Scientist: This site poses a mixed chemical problem: small alanines lie among arginines and acidic side chains, so a binder has to deal with nonpolar surface and both kinds of charge at close quarters. The target is a helix-turn-helix type 11 domain-containing protein from Eubacteriales, possibly just one domain of it.

Target sequence: MRYSKSYRVLRLYTWLEQRKTISLSGTAADFGIDERTVQRDIADIRAFLADFNTETGKRRTISYNREKDSYVMKIDGM

The starting minibinder, 92 residues long: SLELFRELLAAAIEEISKRGFEAEIFKSYQSERPNGPGSVVLDVKPKGSSIIDSSVFLMVSDGEIIVDIVTRNYEYRAKLEAALKEAVEAVQ

How are its mutants compared?

Colleague: Every structure is a prediction, and every effect on binding is inferred from how the modelled interface scores, so nothing here is measured. Each mutant is made from the best design so far, the reference, and is ranked against it.

Scientist: What does F57→E do, in the binder's third strand?

Colleague: It underperforms in silico. F57 rests against the target's A43 and R46, whereas the mutant cannot be placed reliably on the target. Glutamate might seem a natural partner for arginine, but a ring probably does better at covering the alanine methyl and the arginine's hydrocarbon stem.

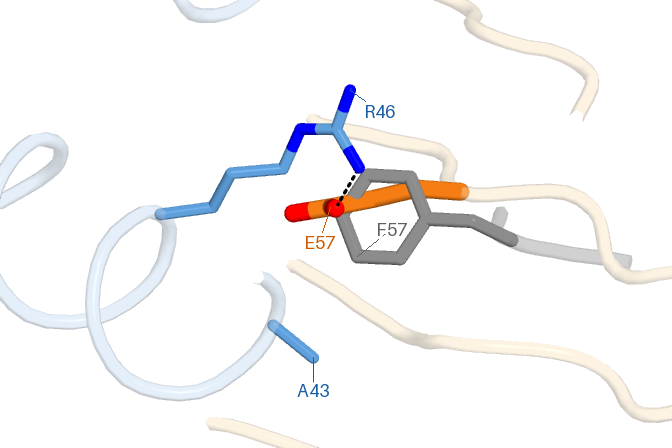
F57→E beside target A43 and R46, with the old side chain gray, the new one orange and target residues blue. Here and below, any dashes link polar atoms that lie close in one sampled model; some don't hold up in repeat predictions, and the text doesn't count them.

Scientist: And D68→F, in the fourth strand?

Colleague: That is a predicted loss. D68 forms a salt bridge with target R46 and lies against target Y64. The mutant's binding geometry is uncertain, but phenylalanine cannot supply that charge pairing, which is a likely cost.

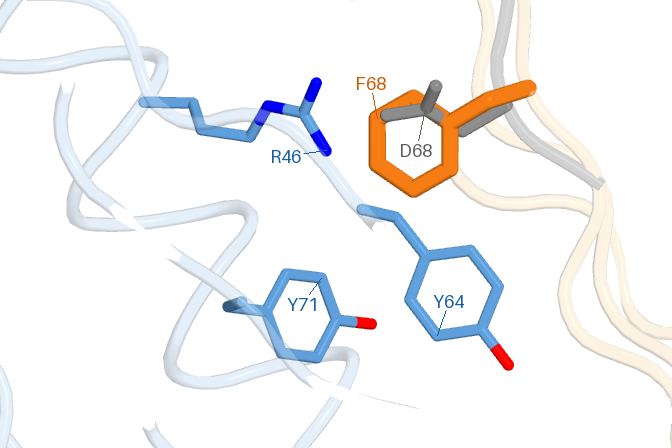
D68→F, laid onto the earlier design's pose, with target R46, Y64 and Y71.

Scientist: What about Y29→I, in the first strand?

Colleague: It comes out about level, so the reference stays. Y29 covers target A47 and hydrogen-bonds to target D51. Isoleucine has no hydroxyl for that bond, and the mutant has no dependable pose, so the contacts don't explain the tie.

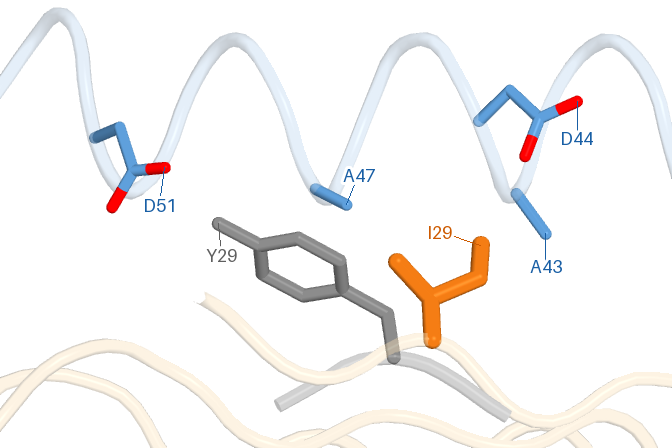
Y29→I with target A43, D44, A47 and D51.

Scientist: Back in the fourth strand, how does D68→V fare?

Colleague: The mutant underperforms in silico, and its placement is again unsure. Valine is much smaller than phenylalanine, so bulk alone is an unlikely explanation. Both swaps remove the carboxylate that pairs with target R46.

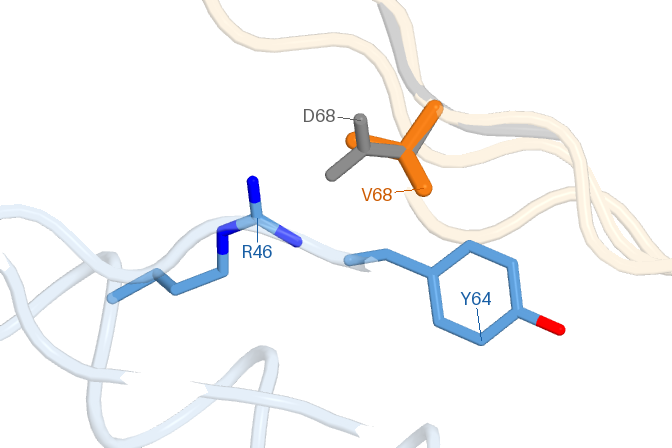
D68→V, overlaid on the earlier design's pose, with target R46 and Y64.

Scientist: What happens with D62→M, in the loop between the third and fourth strands?

Colleague: It brings a predicted gain and becomes the reference. D62 only grazes target T54, while M62 settles against target N53. A longer, uncharged side chain may fit this edge of the site more closely.

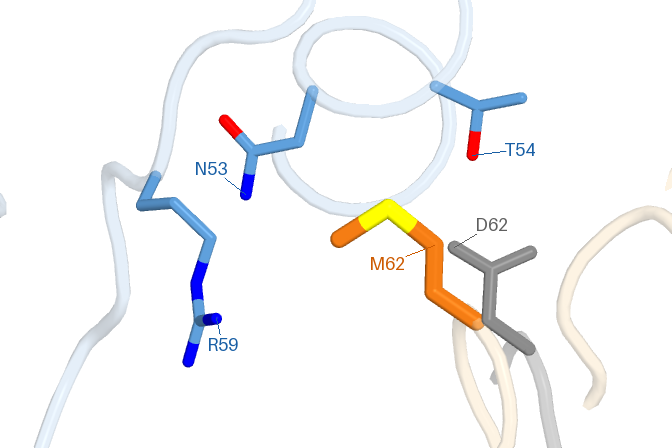
D62→M near target N53, T54 and R59.

Scientist: Suppose K27→D in the first strand comes with M59→L in the third.

Colleague: Together they underperform in silico. K27 has a salt bridge with target D44; D27 touches target R40 but puts a negative charge beside that aspartate. M59 sits on target A50, whereas L59 hardly reaches A50 or R46. Binder D68 also loses its packing against target Y64. Charge repulsion is a plausible cause, though this mutant can't separate the swaps.

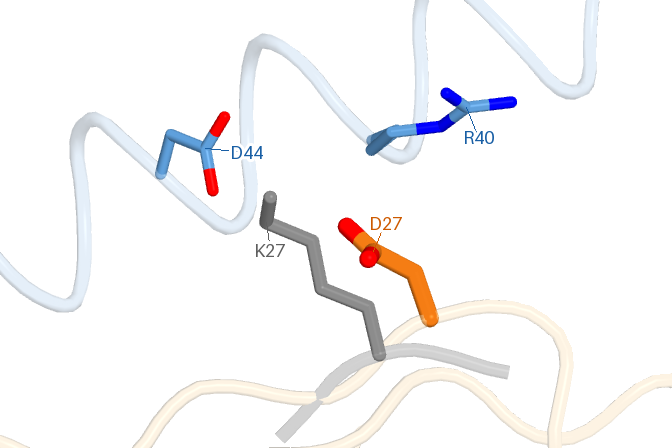
K27→D with target R40 and D44.

Scientist: And M62→Q, back in the loop?

Colleague: The prediction is essentially unchanged, and methionine stays. Glutamine merely brushes target N53 and T54, so methionine's closer fit against N53 seems dispensable. Perhaps the earlier gain owes more to removing aspartate's charge.

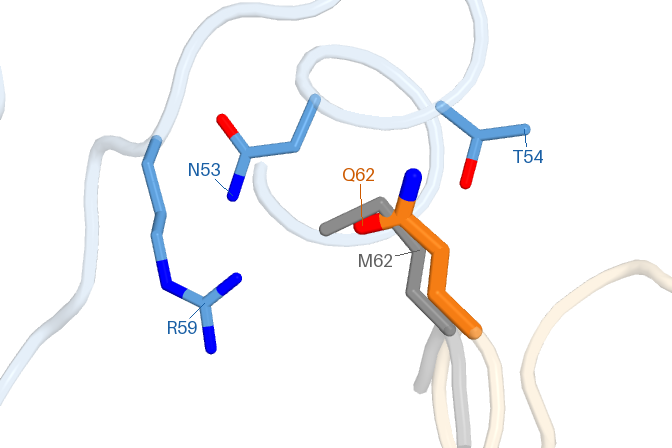
M62→Q near target N53, T54 and R59.

Scientist: How does D43→N, in the second strand, compare?

Colleague: It ties with the reference in silico and isn't kept. Binder D43 pairs with target R36 in this reference, and asparagine finds no lasting partner. That bridge apparently adds little, as is common when water competes for the charges.

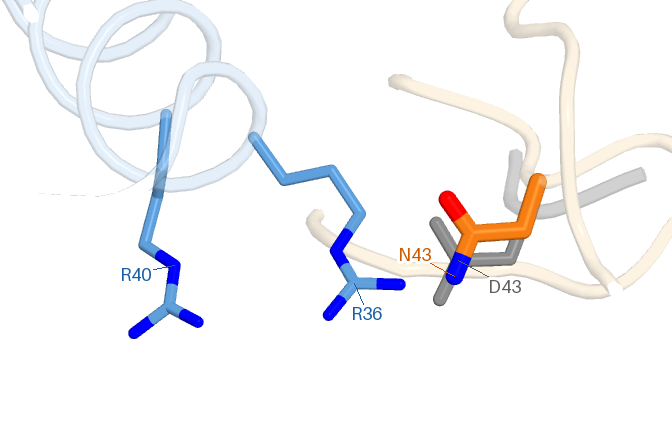
D43→N with target R36 and R40.

Scientist: What of I66→E in the fourth strand, together with R77→Y in the second helix?

Colleague: This mutant outperforms in silico, and both swaps carry forward. I66 scarcely meets target R46, but E66 forms a salt bridge with it. Binder R77 lies against target R66, positive beside positive, and Y77 keeps the contact without the like charge. Both changes make chemical sense, and neither can be credited alone.

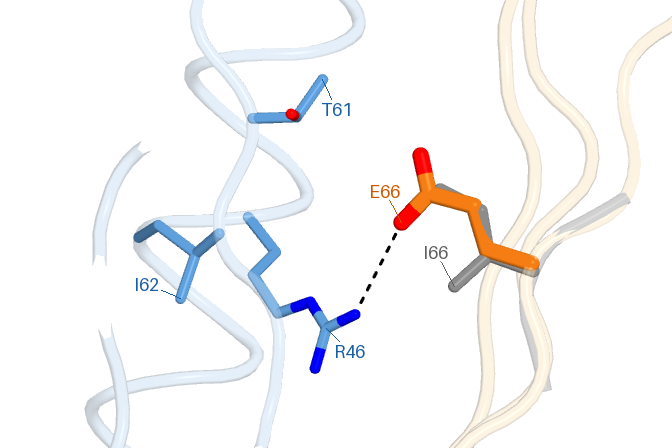
I66→E with target R46, T61 and I62.

Scientist: In that same helix, what does Y74→D do?

Colleague: It gives a predicted gain, making this the new reference. Y74 leans on target R66, while D74 forms a salt bridge with it. With binder Y77 already lying against that arginine, a complementary charge is probably worth more here than another ring.

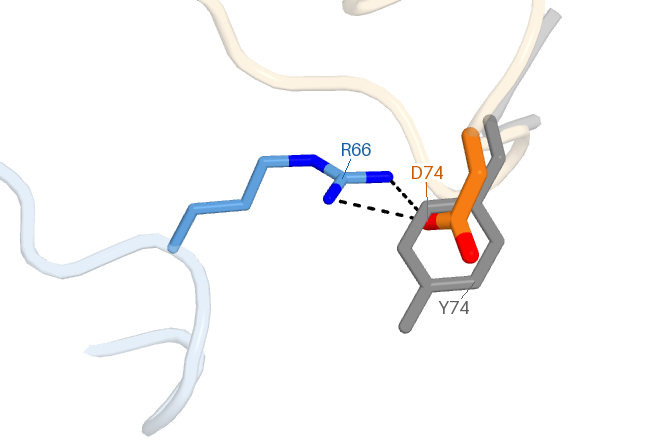
Y74→D beside target R66.

Scientist: Then take D68→Q in the fourth strand with D74→W in the helix.

Colleague: The predicted loss is large. Q68 hydrogen-bonds to target R46 and to the backbone of target I62 and Y64, and touches S63 between them, but the salt bridge to R46 is gone. Binder E66 loses its bridge to R46 too, and W74 rests on target R66 without pairing with its charge. The blame can't be divided, but neutral contacts appear to be poor substitutes for acids at these arginines.

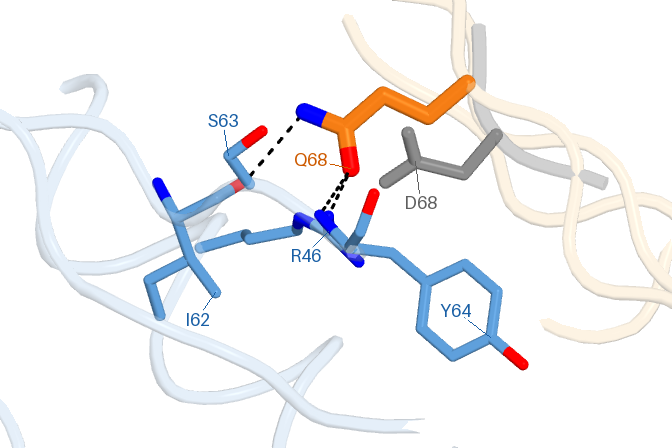
D68→Q with target R46, I62, S63 and Y64.

Scientist: How about F57→Q, in the third strand?

Colleague: It underperforms by a wide margin in silico. Q57 still meets target A43 and R46, and even adds a hydrogen bond to R46. Elsewhere, binder D43 gains a bridge to target R40, while binder F26 loses contact with target R36. Those contacts hardly explain so large a drop. My inference is that a flexible, polar amide can't replace the ring's broad nonpolar face.

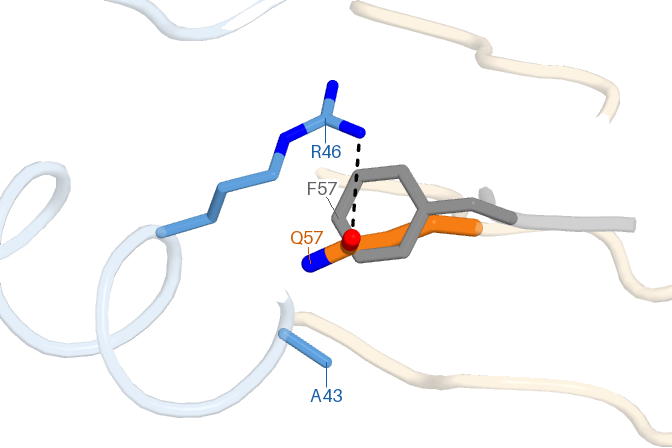
F57→Q with target A43 and R46.

Scientist: And F57→D combined with E64→A, in the fourth strand?

Colleague: That is also a large predicted loss. D57 forms a salt bridge with target R46 but gives up target A43, and A64 loses the bridge that E64 makes to target R59. New contacts appear between binder V41, E66 and D68 and target A43, T61 and S63, respectively. Meanwhile, binder E66 loses its bridge to target R46, binder S55 its hydrogen bond to target Q39, and binder T71 its backbone bond to target R66. Either swap could contribute, though the result agrees with the other polar replacements of F57.

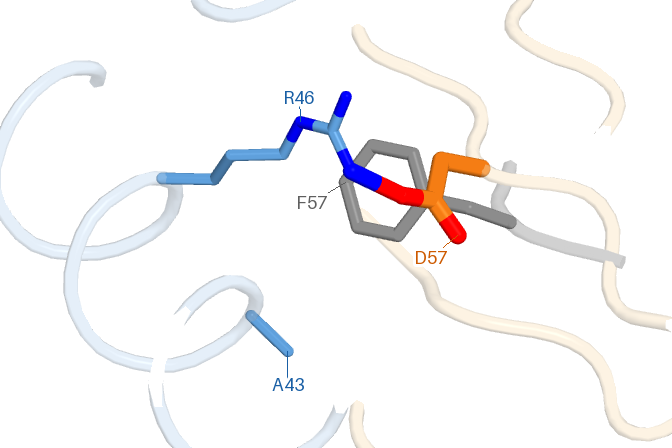
F57→D with target A43 and R46.

Scientist: What does M59→L do by itself?

Colleague: It makes little predicted difference, so M59 remains. Leucine only skims target A50, where methionine sits snugly, and that seems tolerable. This points toward K27→D as the trouble in the earlier pair, although the reference has changed since then.

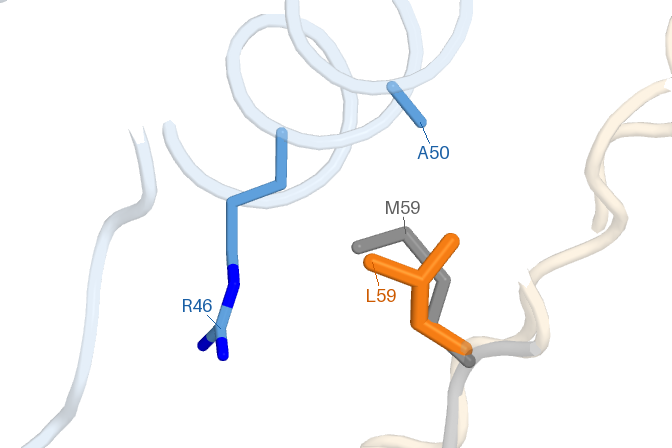
M59→L near target R46 and A50.

Scientist: What if R33→K, in the loop after the first strand, accompanies M59→W?

Colleague: The pair underperforms heavily in silico. R33 has a salt bridge with target E55, while K33 makes only glancing contact with target T54 and E55. Despite its size, W59 barely engages target A50, N53 or R59. Binder Y29 picks up target A50, but binder F26, P37 and S55 lose their contacts with target R36, D51 and Q39, respectively. Such scattered changes suggest that the binder shifts, possibly to accommodate tryptophan.

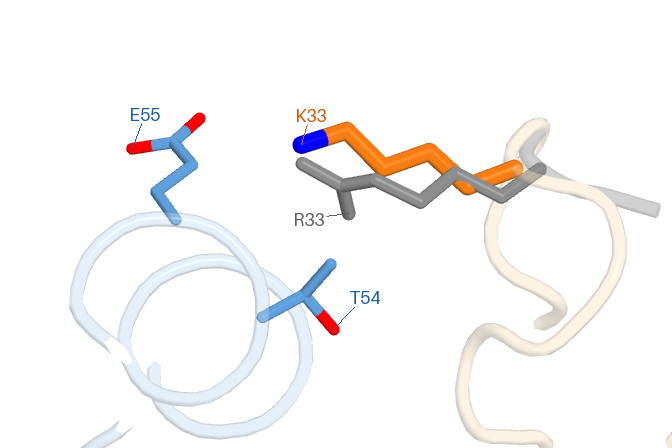
R33→K with target T54 and E55, the old binder laid onto the new pose.

Scientist: And R33→H alone?

Colleague: It is roughly even with the reference in silico, and R33 stays. Histidine keeps no steady hold on the target, so the bridge to target E55 looks optional. That casts suspicion on tryptophan in the previous mutant, without isolating it.

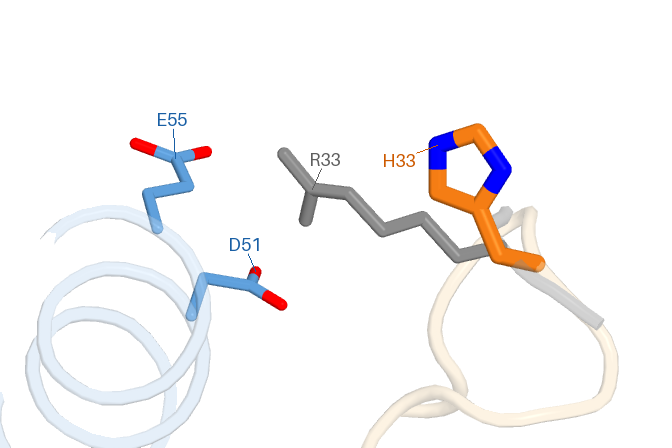
R33→H near target D51 and E55.

Scientist: How does V41→L, in the second strand, turn out?

Colleague: It outperforms the reference in silico and replaces it. Valine only just reaches target A43, whereas leucine nestles against target Q39, R40 and A43. The extra carbon probably fills space over the small alanine, between its longer neighbours.

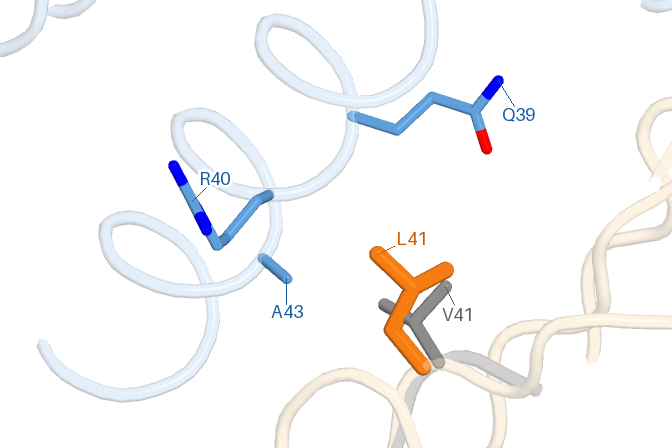
V41→L with target Q39, R40 and A43.

Scientist: What about D68→R with I69→M, both in the fourth strand?

Colleague: They produce a large predicted loss. In the reference, D68 pairs with target R46, lies against target Y64 and hydrogen-bonds to its backbone, while I69 has only faint contact with target Y64 and R66. The mutant yields no trustworthy arrangement. Arginine would presumably repel R46, although methionine's share is unknown.

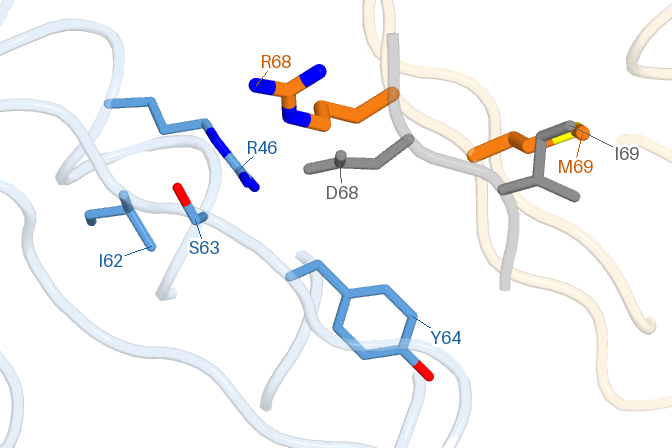
D68→R and I69→M with target R46, I62, S63 and Y64.

Scientist: Which design ranks highest overall?

Colleague: The one carrying V41→L, D62→M, I66→E, Y74→D and R77→Y. It far outperforms the start in silico, and its interface is predicted with confidence.

Its sequence: SLELFRELLAAAIEEISKRGFEAEIFKSYQSERPNGPGSVLLDVKPKGSSIIDSSVFLMVSMGEIEVDIVTRNDEYYAKLEAALKEAVEAVQ

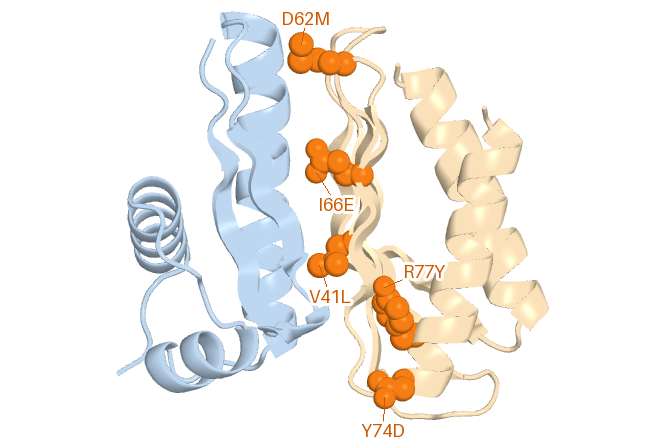
The whole final complex, with the target pale blue, the binder pale orange and side chains that differ from the start as orange spheres.

Scientist: So what does this target want from a binder?

Colleague: The predictions favor nonpolar cover over target A43, from an aromatic ring at binder position 57 and leucine at 41. Around that, they favor acids facing arginines: binder D68 at target R46, and binder D74 at target R66. Binder E66 and Y77, supported only as a pair, meet those same arginines. An uncharged side chain, methionine or glutamine, suits binder position 62, and lysine at 27 is probably worth keeping opposite target D44. The salt bridges from binder positions 33 and 43 seem dispensable, and position 59 accepts methionine or leucine.

The predictions disfavor polar or acidic replacements for binder F57, and every mutant here that gives up binder D68. With less certainty, they also argue against an acid at binder position 27 and tryptophan at 59. Charge matching is favored only in the right place: target R46 is best met by an acid from binder position 68 and a ring from 57.